Client: A methionine on a helix of the Bacillota ribonuclease P protein component lies amid the residues my nanobody is meant to cover. What does that surface want?

Target: MKKEYRVKKSQEFAEIMNYKKFYTCPSFAIYVKPRKEDHARVGISVGKKMGKAVVRNKIKRQVRMMVQDIYSFEEKFDTIILVRVKYHEENYINNKKLLERLVKKVKI

Starting nanobody: EVQLVESGGGLVQPGRSLTLSCAASGFTSSFFFIGWYRQAPGKQRELVAAIIDDMTYYADSVKGRFTISRDNAKNSIYLQMNSLRPEDTALYYCAARDSETIGEYWGQGTQVTVSS

Structure prediction before any mutation:
């Protein structure tokens, strides 16, 4: 995922999360806010309860691959994807389907 | 059941320091967002400092003066407030967001008054 499509700064995570518009499914929650740029940007939050650093980094890489397939980056919103514990109980393909359905629910 | 209880507020002179504490009962590692908000009279509640996963956030008005930290062993979150100014006078709230319930939890607030 190109750097221009990433949300990385703590200021921006805070701004998107404080907009308080979110959608949930078993493996994910997504926080959304109208986009700042002429393209969509995506950030990924994997909390410490998900495992040690190596496990969390693996999850981030997997979710970035899902985002590359799901997003065109022409969406009208920025997204923070929060990974939930149920993620561990699903395989990659099922988690990707869950995330795709969740993103398609967004109305902004 | 998650409960957050703030303490450490009070009346202090300008230039002095205070440490606010937030004790969490029912705390779990599923808090992905932990923050301090404040609300001054006649103003809207504003985010002052937060821990978001491995990142920290500070509002511009408090950068360099305030430090957020947490002690997992004590299930506590702290706000160290140095070089206090009259404009820091507010009711300070601890808040957390949980990744599993997606719930937002608030304390009742602790008053900080900075006055000559």
């Amino acid at each position: 995922m190109k750097k221009e499509y990433r949300v990385k700064k703590s200021q921006e995570f805070a701004e998107i999360m404080n907009y308080k518009k979110f959608y949930t499914c078993p493996s994910f929650a997504i926080y959304v806010k109208p986009r700042k740029e002429d393209h969509a940007r995506v950030g990924i939050s994997v909390g410490k309860k998900m495992g040690k650093a190596v496990v969390r980094n693996k999850i981030k890489r997997q979710v970035r691959m899902m985002v590359q397939d799901i997003y065109s980056f022409e969406e009208k919103f920025d997204t923070i994807i929060l990974v939930r514990v149920k993620y561990h109980e699903e395989n990659y393909i099922n988690n990707k389907k869950l995330l795709e359905r969740l993103v398609k629910k967004v109305k902004i | 059941e998650v409960q957050l209880v703030e303490s450490g507020g009070g009346l202090v002179q300008p230039g002095r320091s205070l440490t606010l504490s937030c004790a969490a009962s029912g705390f779990t590692s599923s808090f992905f967002f932990i923050g301090w908000y404040r609300q001054a009279p006649g103003k809207q509640r504003e985010l002052v400092a937060a821990i978001i996963d491995d990142m920290t956030y500070y509002a511009d008005s408090v950068k360099g003066r305030f430090t957020i930290s947490r002690d997992n062993a004590k299930n506590s979150i702290y706000l160290q407030m140095n070089s206090l100014r009259p404009e820091d006078t507010a009711l300070y709230y601890c808040a957390a967001r949980d990744s599993e319930t997606i719930g937002e939890y608030w304390g009742q607030g602790t008053q900080v008054t900075v006055s000559s």

Consultant: That is target Met17, numbering sequentially along each chain, with no antibody scheme. Binder Phe32, Ile52 and Arg97, one from each CDR, meet there. All structures and binding outcomes here are computed, with no experiments behind them.

Client: What does Ile52Leu + Ser99Lys + Glu104Asp do?

Consultant: Predicted affinity falls sharply. Originally, Ile52 rests on target Phe13, Ala14 and Met17, Ser99 contacts target Leu82 and Arg84, and Glu104 pairs with target Lys20. The mutant cannot be placed reliably, and no single substitution can be blamed.

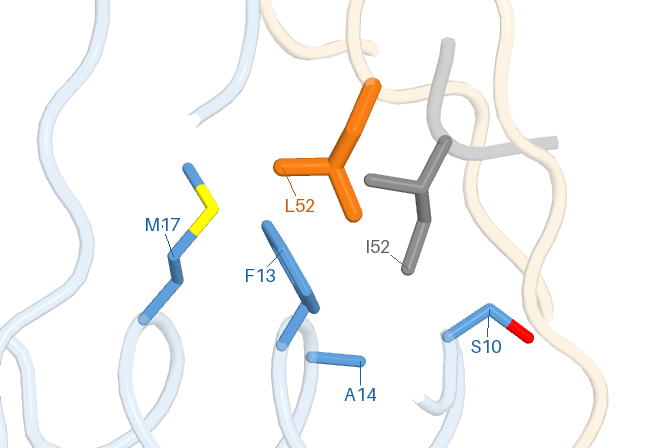
Ile52Leu beside target Phe13, Ala14 and Met17, with the old side chain gray, the new orange and target residues blue. Dashes in these pictures mark polar contacts in a single prediction; the text goes by what most predictions agree on, which may be fewer bonds.

Client: And Ser30Arg + Asp53Leu + Glu104Pro?

Consultant: Again predicted affinity falls steeply. The original residues contact target Lys49, Ser45 and Lys20, respectively. Charge repulsion or lost polar bonds could contribute, but there is no dependable structure to show it.

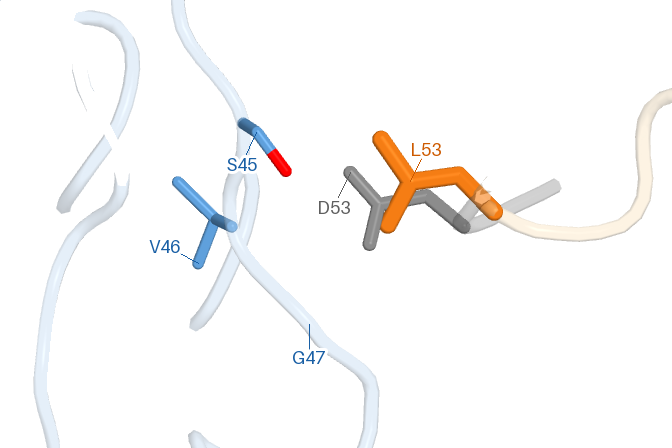
Asp53Leu beside target Ser45, Val46 and Gly47.

Client: What about Met55Leu + Thr56Ile + Ser99Val?

Consultant: Predicted affinity rises, making this the best design so far. All three keep their target partners: Ser10 and Phe13 for Leu55, Ser10 for Ile56, Leu82 and Arg84 for Val99. Elsewhere, binder Asp54 loses target Lys48, and binder Ile102 loses target Ala29. Greater hydrophobicity may help, but the contacts don't explain the gain.

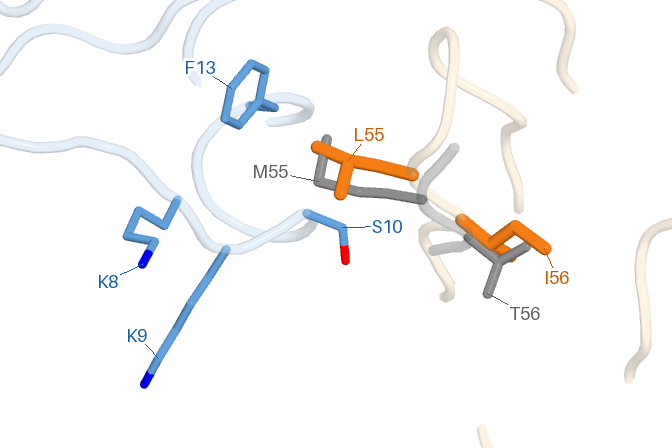
Met55Leu + Thr56Ile near target Ser10 and Phe13.

Client: Building on that, Ser29Asp?

Consultant: Predicted affinity holds steady, so Ser29 stays. In CDR1, serine only grazes target Lys49, whereas aspartate forms a salt bridge with it. Perhaps the attraction merely repays the cost of shedding water.

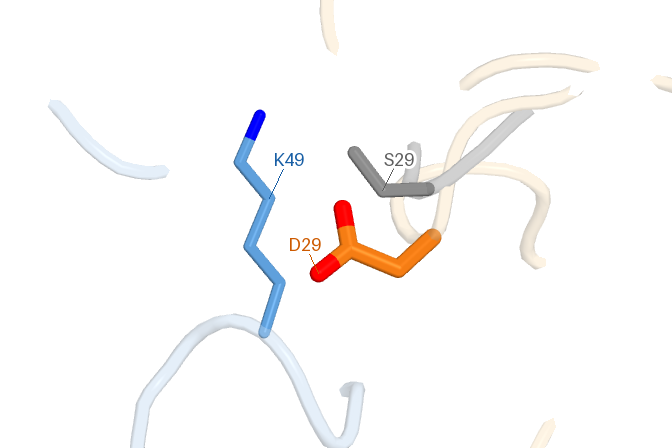
Ser29Asp beside target Lys49.

Client: How does Asp53Asn fare?

Consultant: It raises predicted affinity and is carried forward. This CDR2 residue keeps its hydrogen bond to target Ser45 and now also lies against Gly47. A neutral amide may be easier to bury there than a carboxylate.

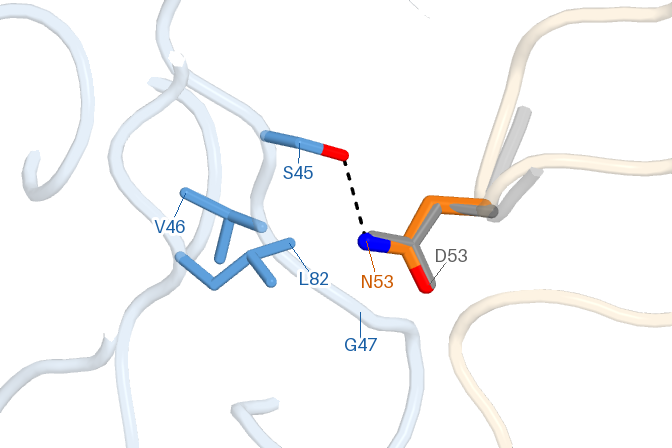
Asp53Asn near target Ser45, Val46 and Gly47.

Client: What happens with Arg97Thr?

Consultant: Predicted affinity falls. In CDR3, arginine hydrogen-bonds to the target's Met17 backbone and lies against Lys20. Threonine just brushes target Tyr31, and binder Val99 loses target Leu82. Arginine's reach apparently outweighs having a like charge nearby, and it stays.

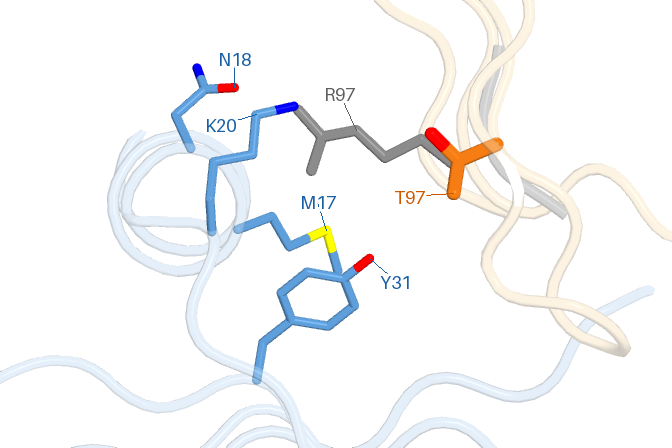
Arg97Thr among target Met17, Asn18, Lys20 and Tyr31.

Client: And Leu55Asp + Ile56Ser + Glu104Trp?

Consultant: There is a large fall in predicted affinity, and no trustworthy bound arrangement. The substitutions remove a hydrophobic partner for target Phe13, alter the residue whose backbone bonds to target Ser10, and take away the acid facing target Lys20. Any could matter.

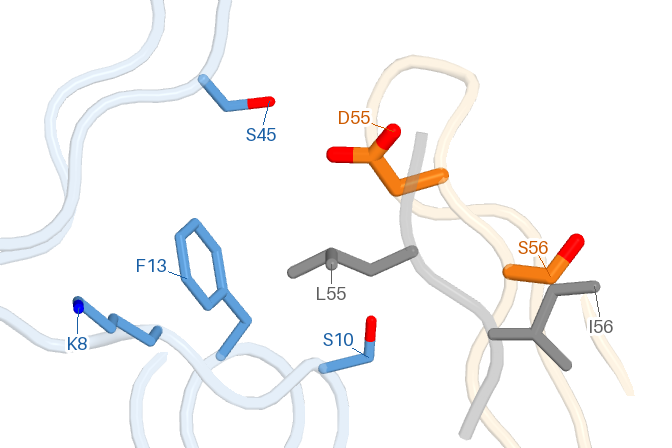
Leu55Asp + Ile56Ser near target Ser10 and Phe13.

Client: What about Ile102Met?

Consultant: Predicted affinity rises, and this mutant becomes the best design so far. Both side chains touch target Phe22 and Thr24, but methionine trades Arg84 for Ala29 and Tyr31. Binder Arg97 also gains a hydrogen bond to Tyr31 and stops pressing on target Lys20. A flexible, unbranched chain probably fits these strands better.

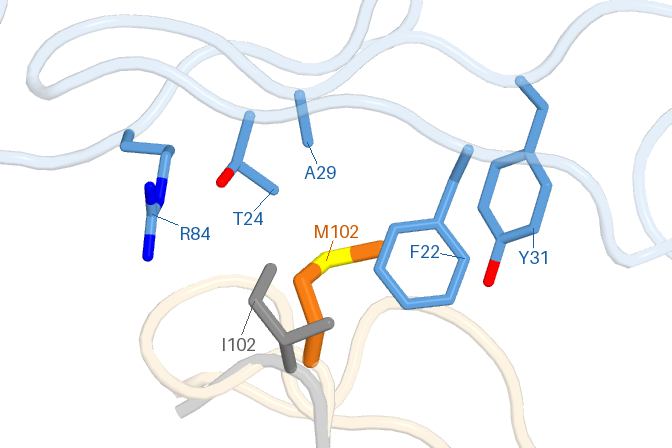
Ile102Met among target Phe22, Thr24, Ala29, Tyr31 and Arg84.

Client: Ile52Pro + Glu100Asp + Gly103Glu?

Consultant: Predicted affinity falls a long way. Pro52 keeps target Phe13 and Ala14 but loses Met17. Asp100 gains a salt bridge to target Lys49 but gives up Val85, while position 103 has no lasting contact either way. Other contacts shift too, so lost packing is only one plausible cause.

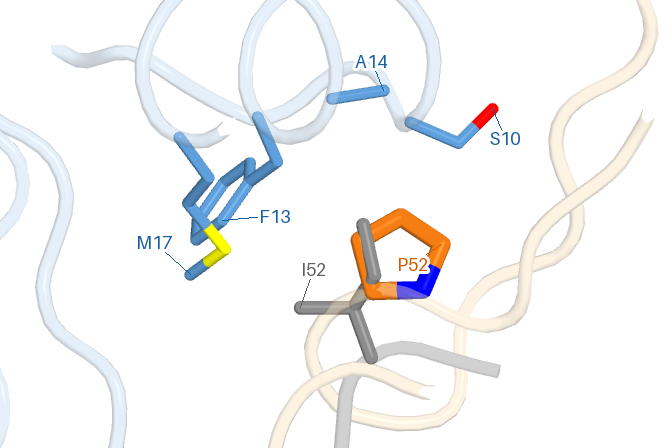
Ile52Pro beside target Phe13, Ala14 and Met17.

Client: How about Asn53Tyr + Asp54Glu + Leu55Asn?

Consultant: This mutant lowers predicted affinity. Tyr53 spreads over target Ser45, Val46 and Gly47 but lacks the Ser45 hydrogen bond. Glu54 preserves aspartate's salt bridge to target Lys60, while Asn55 bonds to target Ser10 and leaves Phe13. Binder Arg97 also loses its bond to target Asn18. The new contacts seemingly cannot replace the old.

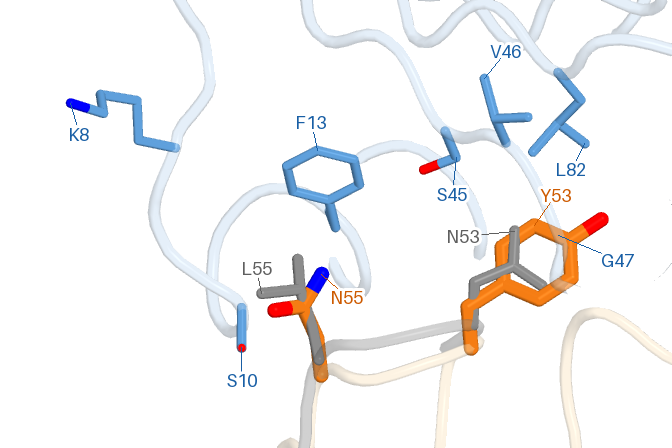
Asn53Tyr + Leu55Asn near target Ser10, Phe13, Ser45 and Gly47.

Client: And Asn53Asp + Leu55Met + Glu100Asp?

Consultant: Predicted affinity falls here too. Positions 53 and 55 keep their partners, while Asp100 again swaps target Val85 for Lys49. That swap may cost something, but undoing the favorable Asp53Asn could also account for the result.

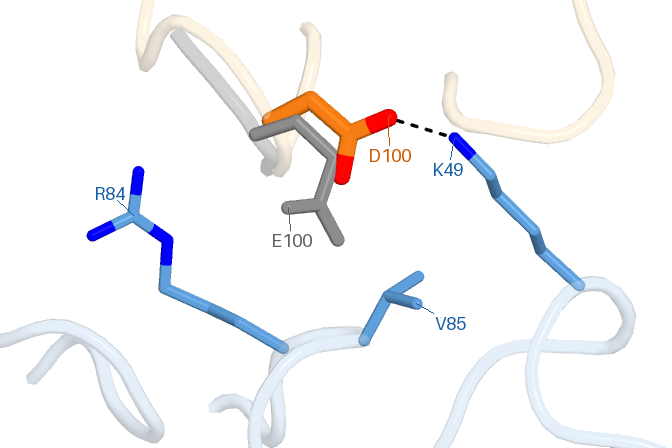
Glu100Asp near target Lys49, Arg84 and Val85.

Client: What does Ile52Phe do?

Consultant: It brings a fall in predicted affinity. The ring touches the same target Phe13, Ala14 and Met17, but binder Arg97 loses its bond to target Tyr31. The extra bulk may nudge the neighboring interface out of position.

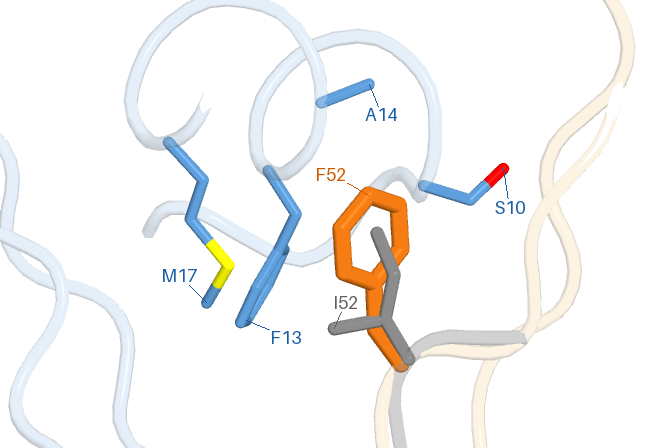
Ile52Phe beside target Phe13, Ala14 and Met17.

Client: Asp54Gln?

Consultant: Predicted affinity is essentially unchanged, and Asp54 stays. A salt bridge with target Lys60 gives way to a hydrogen bond with the target's Val46 backbone, suggesting that the charge is dispensable.

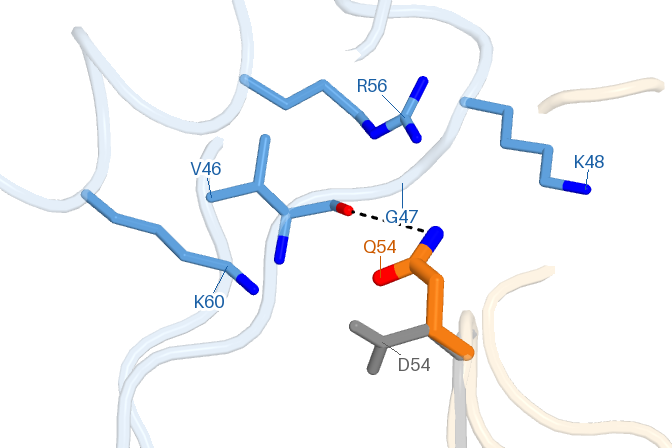
Asp54Gln near target Val46, Lys48, Arg56 and Lys60.

Client: What about Leu55Met alone?

Consultant: Predicted affinity stays about level, so leucine remains. Methionine covers the same target Ser10 and Phe13, adding Lys9. This hints that the earlier gain involving Met55Leu owes more to Thr56Ile, Ser99Val or both.

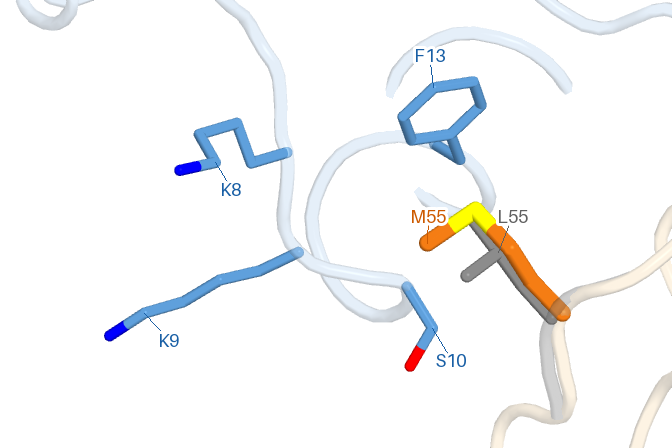
Leu55Met beside target Lys9, Ser10 and Phe13.

Client: And Tyr58Asn?

Consultant: There is no real change in predicted affinity, and Tyr58 is retained. Neither side chain consistently touches the target, which probably explains the tolerance.

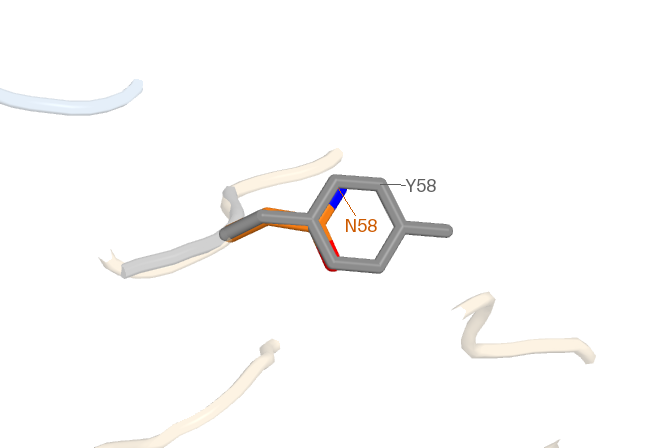
Tyr58Asn, with no target residue close enough to draw.

Client: How does Leu55Asp fare alone?

Consultant: Predicted affinity falls. Aspartate scarcely reaches target Ser10 and Phe13, where leucine sits snugly. Binder Asp54 gains a salt bridge to target Arg56, but binder Arg97 loses its bond to target Tyr31. A short, charged side chain is likely a poor partner for Phe13's ring.

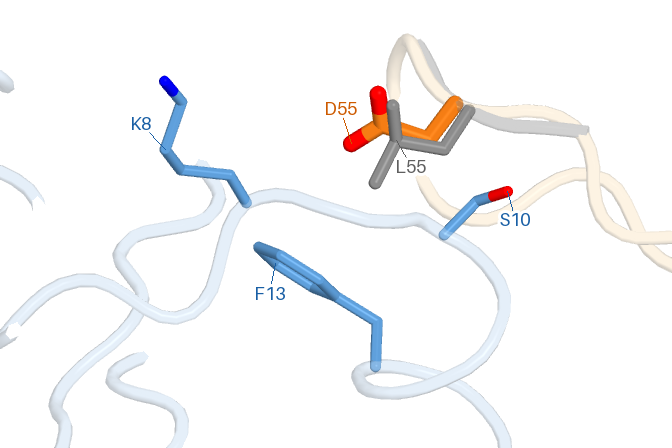
Leu55Asp near target Lys8, Ser10 and Phe13.

Client: Which design is best overall?

Consultant: The one carrying Asp53Asn + Met55Leu + Thr56Ile + Ser99Val + Ile102Met. Its predicted affinity is far above the start's, and its interface is modelled with confidence.

Final nanobody: EVQLVESGGGLVQPGRSLTLSCAASGFTSSFFFIGWYRQAPGKQRELVAAIINDLIYYADSVKGRFTISRDNAKNSIYLQMNSLRPEDTALYYCAARDVETMGEYWGQGTQVTVSS

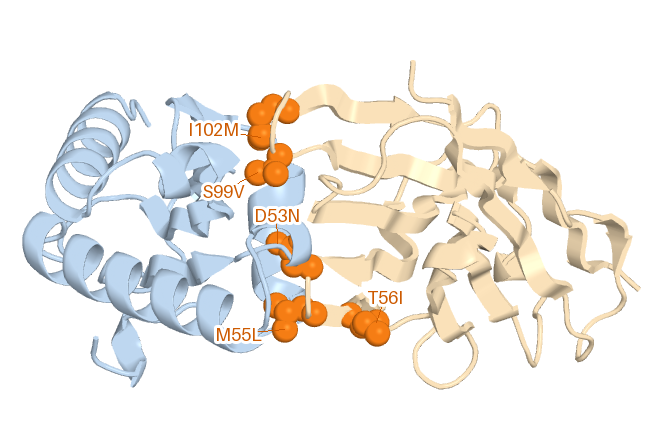
The final complex, with the target pale blue, the binder pale orange and substituted side chains as orange spheres.

Client: So what does this target want from a binder?

Consultant: The predictions favor medium-sized hydrophobic side chains against the target helix bearing Phe13 and Met17: isoleucine at binder position 52, and leucine or methionine at 55. On the target's strands, they favor binder Met102 across Phe22, Thr24, Ala29 and Tyr31, and neutral Asn53 bonding to Ser45. Binder Arg97 supplies long-reaching hydrogen bonds to target Met17, Asn18 and Tyr31.

Binder Ile56 and Val99 are supported only as part of a group. Glu100 against target Arg84 and Val85, and Glu104 against target Lys20, look worth keeping, though neither is changed alone. Binder Phe32, Tyr37 and Tyr57 also make contacts but are untested.

The predictions argue against a bulky ring at 52, an acid at 55 and a short side chain at 97. Salt bridges from positions 29 and 54 appear to count for little beside well-fitted packing and hydrogen bonds.